# Swapping residues in a minibinder against chorismate mutase

The target is chorismate mutase from an unclassified Vulcanisaeta.

Target sequence: MLSELRRSIDNIDEELIRLIGERIRLATEIGRVKRSLGLSIIDRDREGEVITRWVEGLGRFGVDVETAIGIAQSIIRASTRAQLVNRLNIGVTIIGSGRVGRTLAKALSAVLMWFFRGMMRSPCLTIS

Starting sequence of the 70-residue minibinder: DPNVDVELGEDGHLEVTFNDSVSPSEVLKAMIRRLERSLRNPDQSDEFAFMIEEWIEALKRALEIVEAEE

Predicted complex (target, then binder):
């Protein structure tokens, strides 16, 4: 039945969410270790190894290479963002006309929340 | 663009100055162009480039929002 299959997907998604969360926590800790050792957060050779592992692993389940790369890249991006949280001053200062500035502030506030919520130590949208 | 000045700090912070003659979409386009120019610098770190690419994606989304309202 369709509803039983949907419940099974929901159960799988809960496990995927848990595993992804654990992976991100480990990525955060790896970032701290890299910083203490003076190593770069970005490691292109390591990223290639991860992509290859995911392509080969998902290939056993019939997932095409392009789809497997997309999944792996999303996981890597999430890990990289976690390792870079609070490392860069992501923000914008707007100096200009009140009407244009207010329109920009509204759009930028929405985008900062959507793209960077949780990544910055403090929100960085300043209007002058 | 003579009506929009975009300054990108070494830490990734943008400072945007504009006058009364520009639209919000023109300002966002200038911000995106400035960031894209930064990516062409071969001396920047991979971490900075990653942040700039994330910024460009966010600004493109902001541009879509603004253009839908204009």
């Amino acid at each position: 039945m369709l509803s039983e299959l949907r419940r099974s997907i929901d159960n799988i998604d809960e496990e995927l969410i848990r595993l992804i969360g654990e992976r991100i926590r480990l990525a955060t800790e790896i970032g701290r270790v890299k910083r203490s050792l003076g190593l770069s957060i970005i490691d292109r050779d390591r990223e290639g190894e991860v992509i290859t592992r995911w392509v080969e692993g998902l290939g056993r389940f019939g997932v095409d290479v392009e789809t497997a790369i997309g999944i792996a890249q999303s996981i890597i991006r999430a890990s990289t963002r976690a390792q870079l949280v609070n490392r860069l001053n992501i923000g914008v200062t707007i100096i200009g006309s009140g009407r244009v500035g207010r329109t920009l502030a509204k759009a930028l506030s929405a985008v900062l929340m959507w793209f960077f919520r949780g990544m910055m130590r403090s929100p960085c949208l300043t209007i002058s | 663009d003579p009506n929009v000045d975009v300054e990108l700090g070494e830490d990734g912070h943008l400072e945007v100055t504009f006058n009364d003659s520009v639209s919000p979409s023109e300002v966002l386009k200038a911000m995106i162009r400035r960031l894209e120019r930064s990516l062409r610098n071969p001396d920047q770190s991979d971490e900075f480039a990653f942040m700039i690419e994330e910024w460009i994606e966010a600004l493109k989304r902001a541009l879509e929002i603004v253009e839908a309202e204009e």

All structures and effects on binding here are computed, not measured.

## Round 1: E57R

E57, on the binder's second helix, only grazes target F115. Following E57R, the binder is predicted to hold the target about as tightly as the starting design, so the swap is not kept. The arginine rests against target F115 and R77, but bringing two positive charges together may cancel the benefit of that packing.

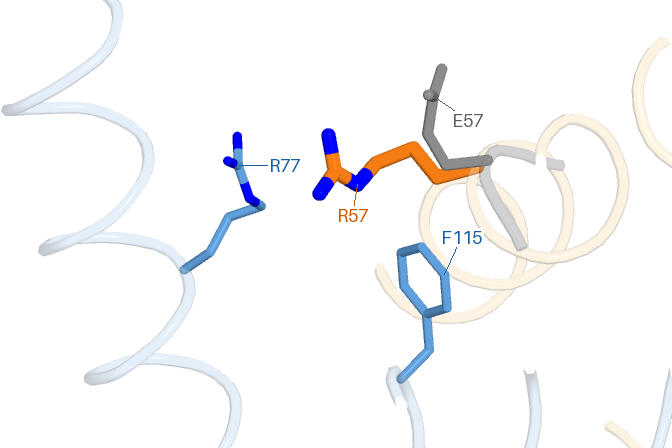
E57R beside target R77 and F115, with the old side chain gray, the new one orange and target residues blue. The close-ups each come from a single predicted structure, whose polar contacts are dashed; a bond that most other predictions lack is treated as absent in the text.

## Round 2: E54D

On the same helix, E54 forms salt bridges with target R77 and R81 and touches F116. Scoring E54D suggests poorer binding. Aspartate keeps all three partners, but binder E47 and A58 lose packing against target I41 and F116, respectively. The shorter acid may have to pull the helix out of place to reach the arginines.

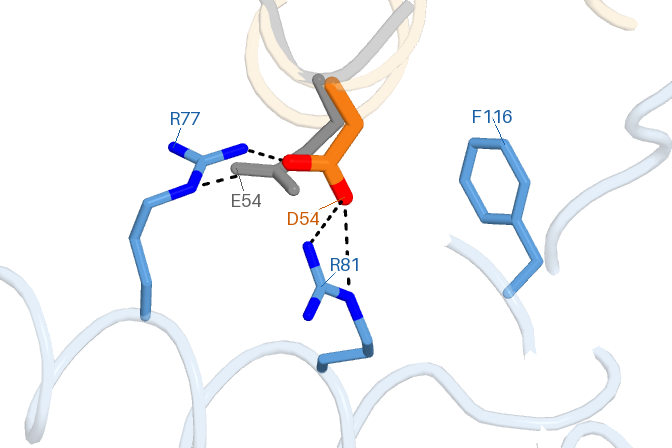
E54D with target R77, R81 and F116.

## Round 3: E15F

E15, on the binder's second strand, lies against target T93 and I95. My read on E15F is probably no real difference in predicted affinity. The ring touches only T93, so its larger hydrophobic surface seems to go unused.

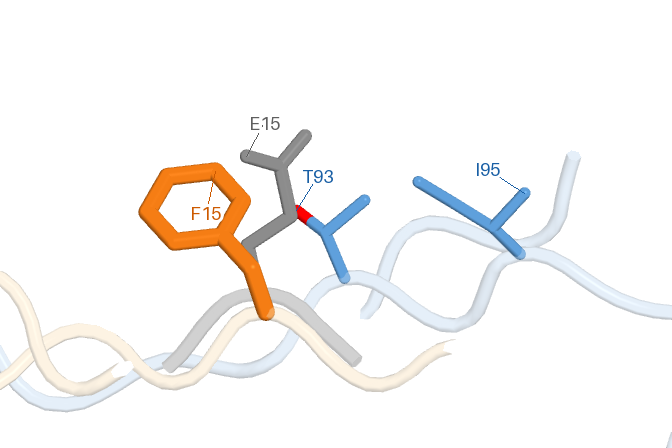
E15F next to target T93 and I95.

## Round 4: D46F

D46, in helix 2, touches target I42 and forms a salt bridge with R44. Following D46F, the binder is expected to bind less tightly. Phenylalanine contacts both residues, and binder E47 gains hydrogen bonds to target S40 and I42, but these apparently cannot replace the lost charge pair.

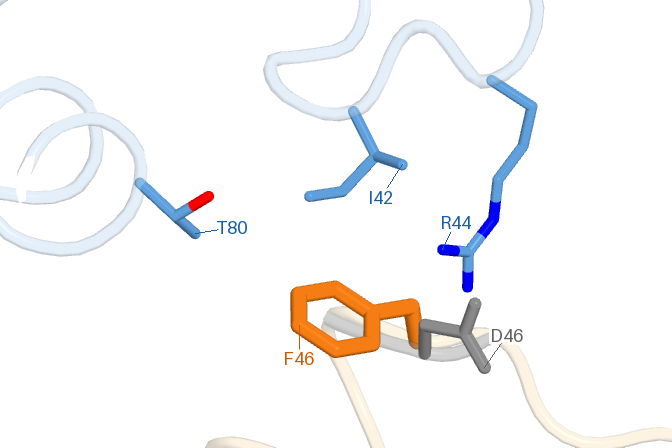
D46F near target I42, R44 and T80, with the old binder overlaid on the new pose.

## Round 5: D20N

D20 sits in a binder loop, just within reach of target S97. Scoring D20N suggests unchanged binding. Asparagine makes the same marginal contact, so the charge here probably matters little.

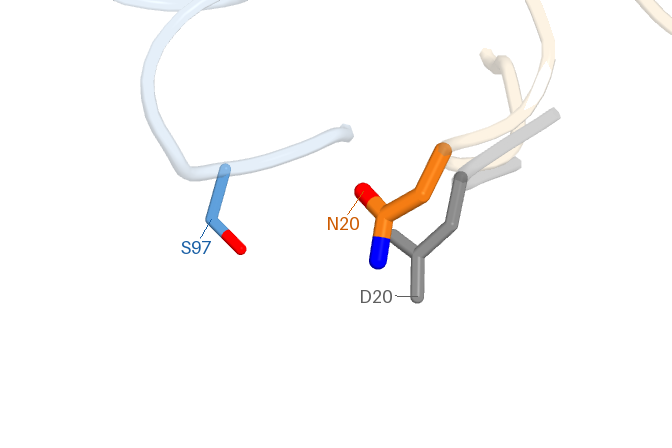
D20N beside target S97.

## Round 6: F18Y

F18, on strand 2, nestles among target I94, I95, G96, V100 and L104, and its backbone hydrogen-bonds to that of I95. I read F18Y as probably making no real difference to computed affinity. Tyrosine keeps most of the packing and hydrogen-bonds to the backbone of target G101, but loses both I95 contacts, perhaps an even trade.

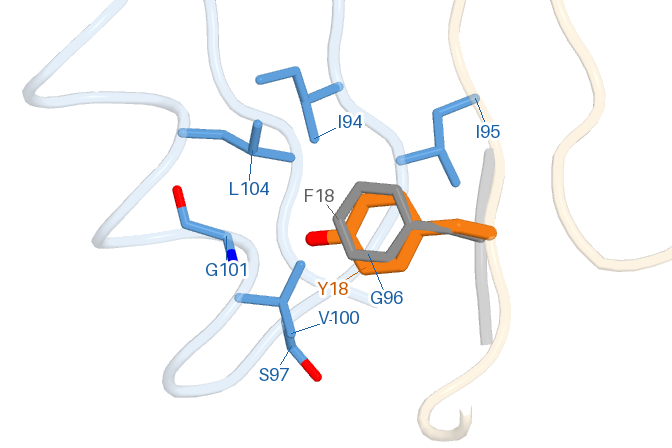
F18Y among target I94, I95, G96, V100, G101 and L104.

## Round 7: E15L+F50S

E15 rests on target T93 and I95, while F50, in helix 2, fits against target I42, T80, R81 and L84. Following E15L+F50S, predicted binding is far weaker. Leucine preserves the strand contacts, whereas serine makes no lasting contact with the target, and binder A58 loses target F116. Removing the ring is the likelier cause, although neither swap is tested alone.

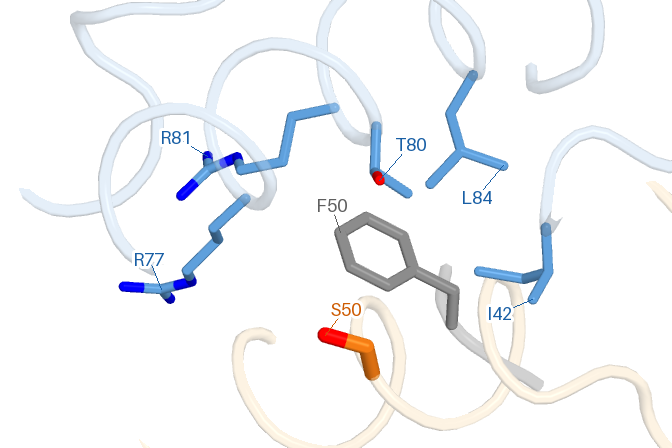
F50S with target I42, R77, T80, R81 and L84.

## Round 8: A58V

A58, in helix 2, meets target F115 and F116. Scoring A58V suggests poorer binding. Valine reaches target V111, L112 and F115 but not F116, and binder D11, M51 and E54 each lose a packing contact. A side chain that forks so close to the backbone may sit awkwardly in this helix.

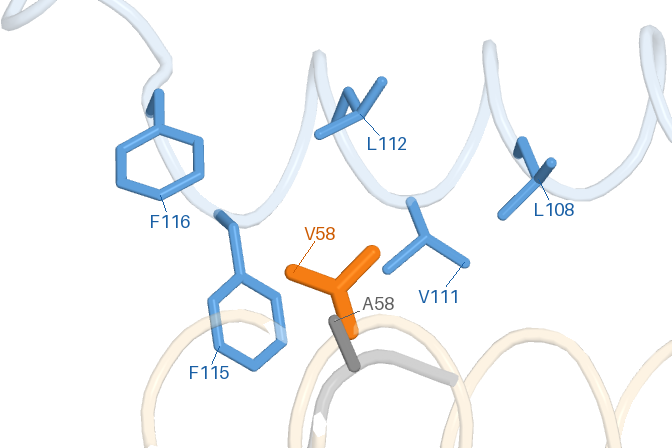
A58V among target L108, V111, L112, F115 and F116.

## Round 9: A58M

The same alanine, against target F115 and F116, now becomes methionine. My read on A58M is probably no real change in modelled affinity. Methionine keeps both rings and adds target V111 and L112, while binder E54, W55 and R61 each give up a contact. The flexible chain seems to fit, but at its neighbors' expense.

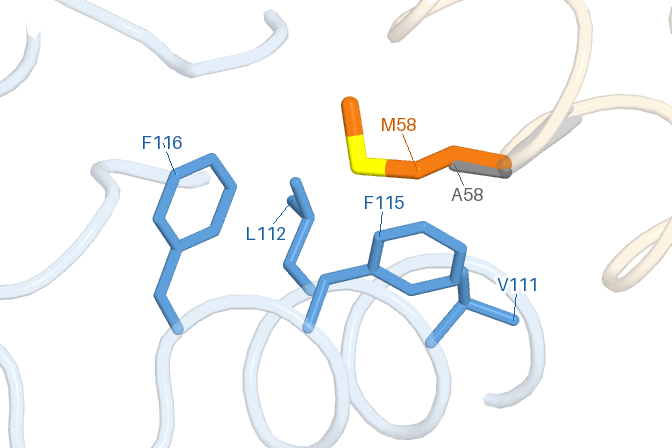
A58M with target V111, L112, F115 and F116.

## Round 10: P24L

P24, in the binder's first helix, sits against target V100, T103 and L104. Following P24L, the binder is expected to bind far less tightly. Leucine retains only L104. Binder V27 and R61 lose target L104 and V111, respectively, though binder M31 gains target V92. Proline's compact, rigid ring probably seats this helix in a way leucine cannot.

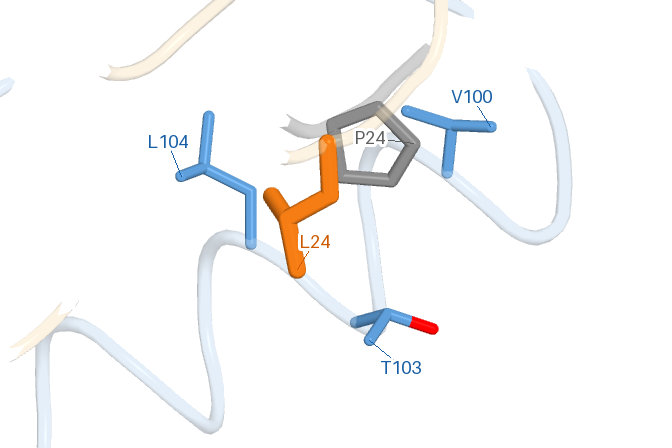
P24L beside target V100, T103 and L104.

## Round 11: V16A+E47P

V16, on strand 2, pairs through its backbone with target T93 and I95. E47, in helix 2, touches target I41 and L84 and hydrogen-bonds to the I41 backbone. Scoring V16A+E47P suggests much poorer binding. Alanine keeps the pairing, while proline touches target I42 and L84 but loses the hydrogen bond, and several other contacts shift. The lost bond, strain from proline or the smaller strand residue could each contribute.

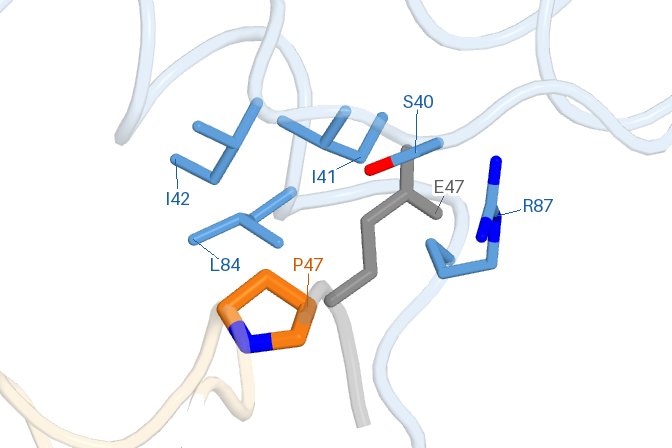
E47P near target S40, I41, I42, L84 and R87.

## Round 12: E47K

Now E47 changes alone, from its place against target I41 and L84. My read on E47K is a probable loss in predicted affinity. Lysine turns to target L88 and hydrogen-bonds to the backbone of R87. The original tie to the target's I41 loop appears to be worth more than these replacements.

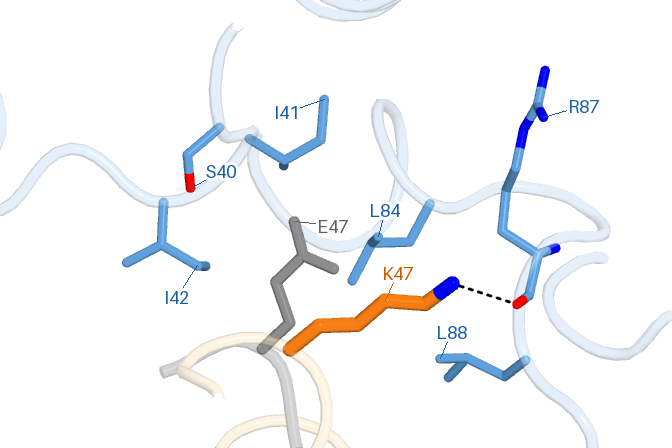
E47K with target S40, I41, I42, L84, R87 and L88.

## Round 13: A58P

A58, which touches target F115 and F116, becomes proline. Following A58P, the binder is predicted to bind more tightly, and the swap is carried forward in the best design so far. Proline keeps both rings and adds target V111. Binder H13, V16 and I65 gain contacts, while D11, M51 and E54 each lose one.

Proline usually disrupts helices, but here its compact ring, or a slight bend, may suit the hydrophobic surface. Set beside valine and methionine, it suggests that shape counts for more than bulk.

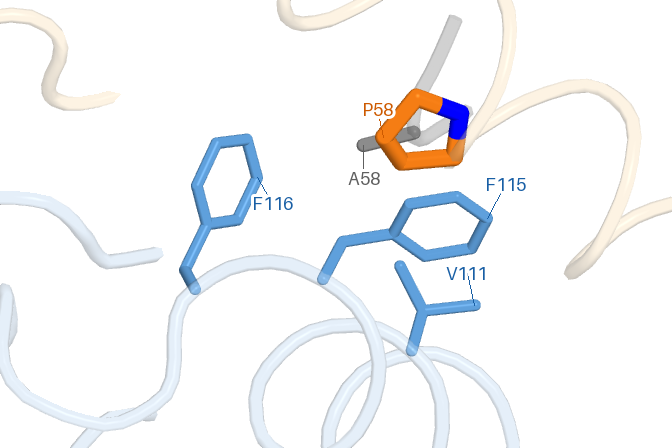
A58P against target V111, F115 and F116.

## Round 14: R61A

R61, a turn further along helix 2, lies on target V111 and F115. Scoring R61A suggests binding on a par with the best design so far. Alanine still touches F115, so the long, charged side chain seems dispensable.

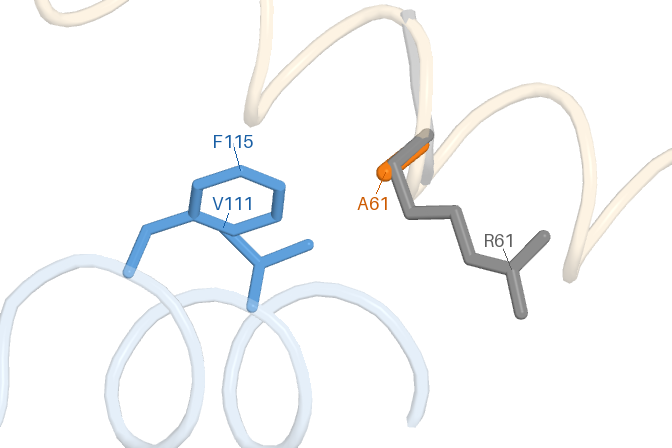
R61A beside target V111 and F115.

## Round 15: E15R+V22L

E15 contacts target T93 and I95, and V22, in a binder loop, only brushes target V100. I read E15R+V22L as a probable gain in computed affinity, and both swaps join A58P in the best design so far. Each new residue has the same contacts as the old, and binder H13 loses a hydrogen bond to target G91. The contacts do not explain the gain, and neither swap can be credited alone.

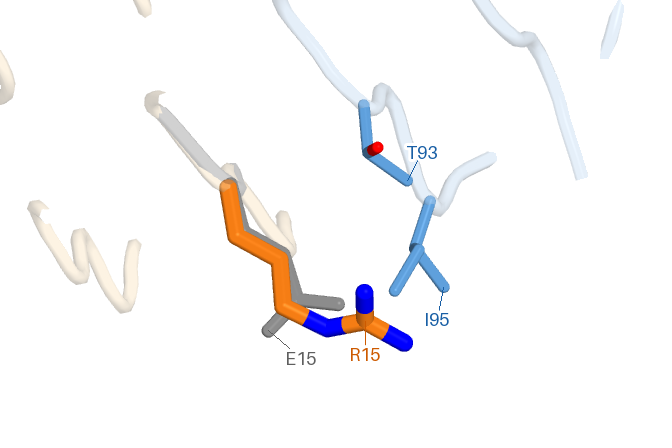
E15R with target T93 and I95.

## Round 16: I65M

I65, late in helix 2, touches target A107. Following I65M, the binder is expected to bind about as tightly as the best design so far. Methionine moves to target A110, apparently exchanging one small hydrophobic contact for another.

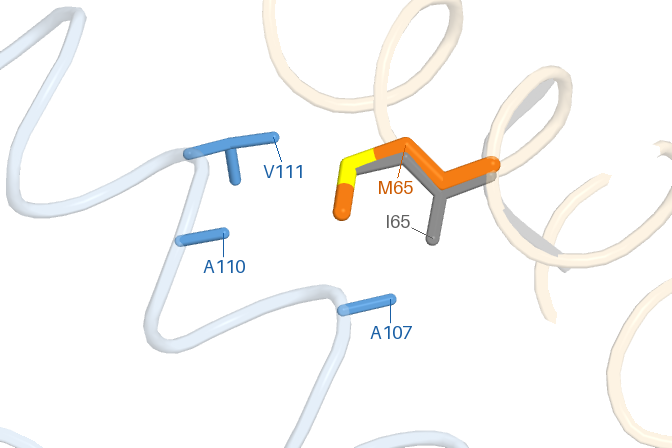
I65M near target A107, A110 and V111.

## Round 17: E54D+L59A

In helix 2, E54 forms salt bridges with target R77 and R81 and also lies along R77, while L59 hardly reaches target L108. Scoring E54D+L59A suggests far poorer binding. Aspartate keeps the bridges without the packing, alanine has no stable target contact, and binder V16 loses target I94. E54D is already unfavorable in round 2, and trimming L59 may add to the cost by loosening the binder's own fold.

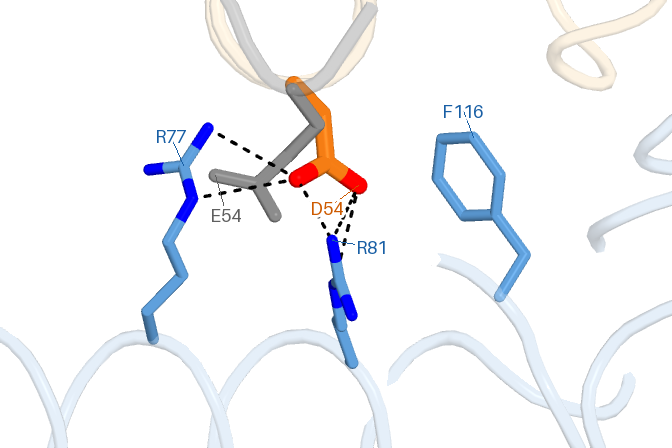
E54D beside target R77, R81 and F116.

## Round 18: L14Q

L14, on strand 2, makes backbone hydrogen bonds with target G91 and T93. My read on L14Q is probably a loss in modelled affinity. Glutamine keeps those bonds, so the contacts offer no explanation. Perhaps a hydrophobic side chain is needed to steady the strand.

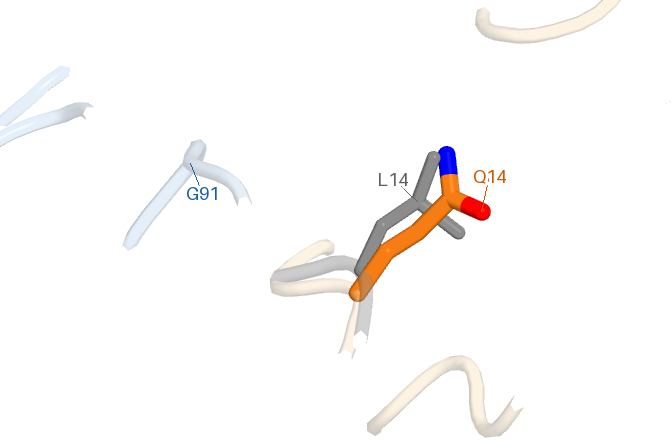
L14Q next to target G91.

## Round 19: R15T

R15, on the same strand, rests on target T93 and I95. Following R15T, predicted binding stays level with the best design so far, which keeps its arginine. Threonine touches the same pair, suggesting that the gain in round 15 does not depend on a positive charge here.

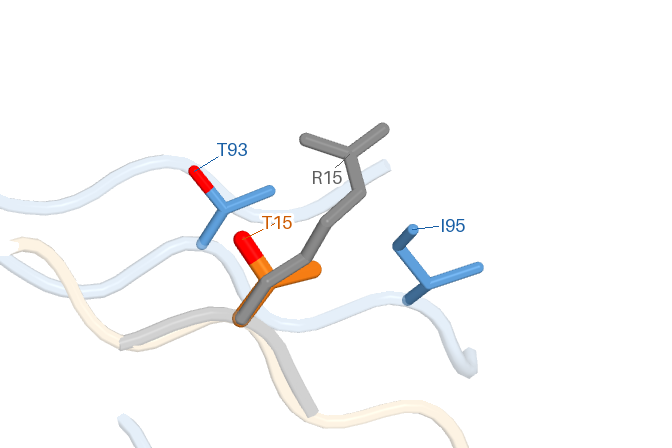
R15T with target T93 and I95.

## The final design and what the target wants

The best design overall carries E15R+V22L+A58P. It is predicted to bind far better than the start, with a confidently modelled interface.

Final sequence: DPNVDVELGEDGHLRVTFNDSLSPSEVLKAMIRRLERSLRNPDQSDEFAFMIEEWIEPLKRALEIVEAEE

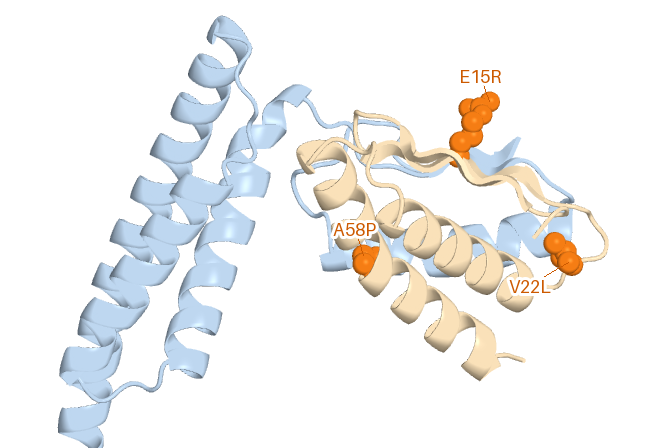
The final complex, with the target pale blue, the binder pale orange and the changed side chains as orange spheres.

The predictions favor a binder strand whose backbone, at positions 14, 16 and 18, pairs with target G91, T93 and I95. They prefer leucine to glutamine at 14 and accept either phenylalanine or tyrosine at 18. In helix 1, they favor a compact proline at 24 against target V100, T103 and L104.

Along helix 2, they favor acidic side chains at 46, near target R44, and at 47, beside the target's I41 loop, with the full reach of glutamate at 54 for target R77 and R81. An aromatic ring at 50 appears important against target T80, R81 and L84, and proline is the best residue tried at 58 for target V111, F115 and F116. Binder M51 and W55 add hydrophobic contacts but are untested.

Binder positions 15, 20, 57, 61 and 65 tolerate the single swaps tried. The predictions argue against removing, reversing or shortening the key acids, placing leucine at 24 or valine at 58, and, less certainly because the swaps come in pairs, shrinking V16, F50 or L59.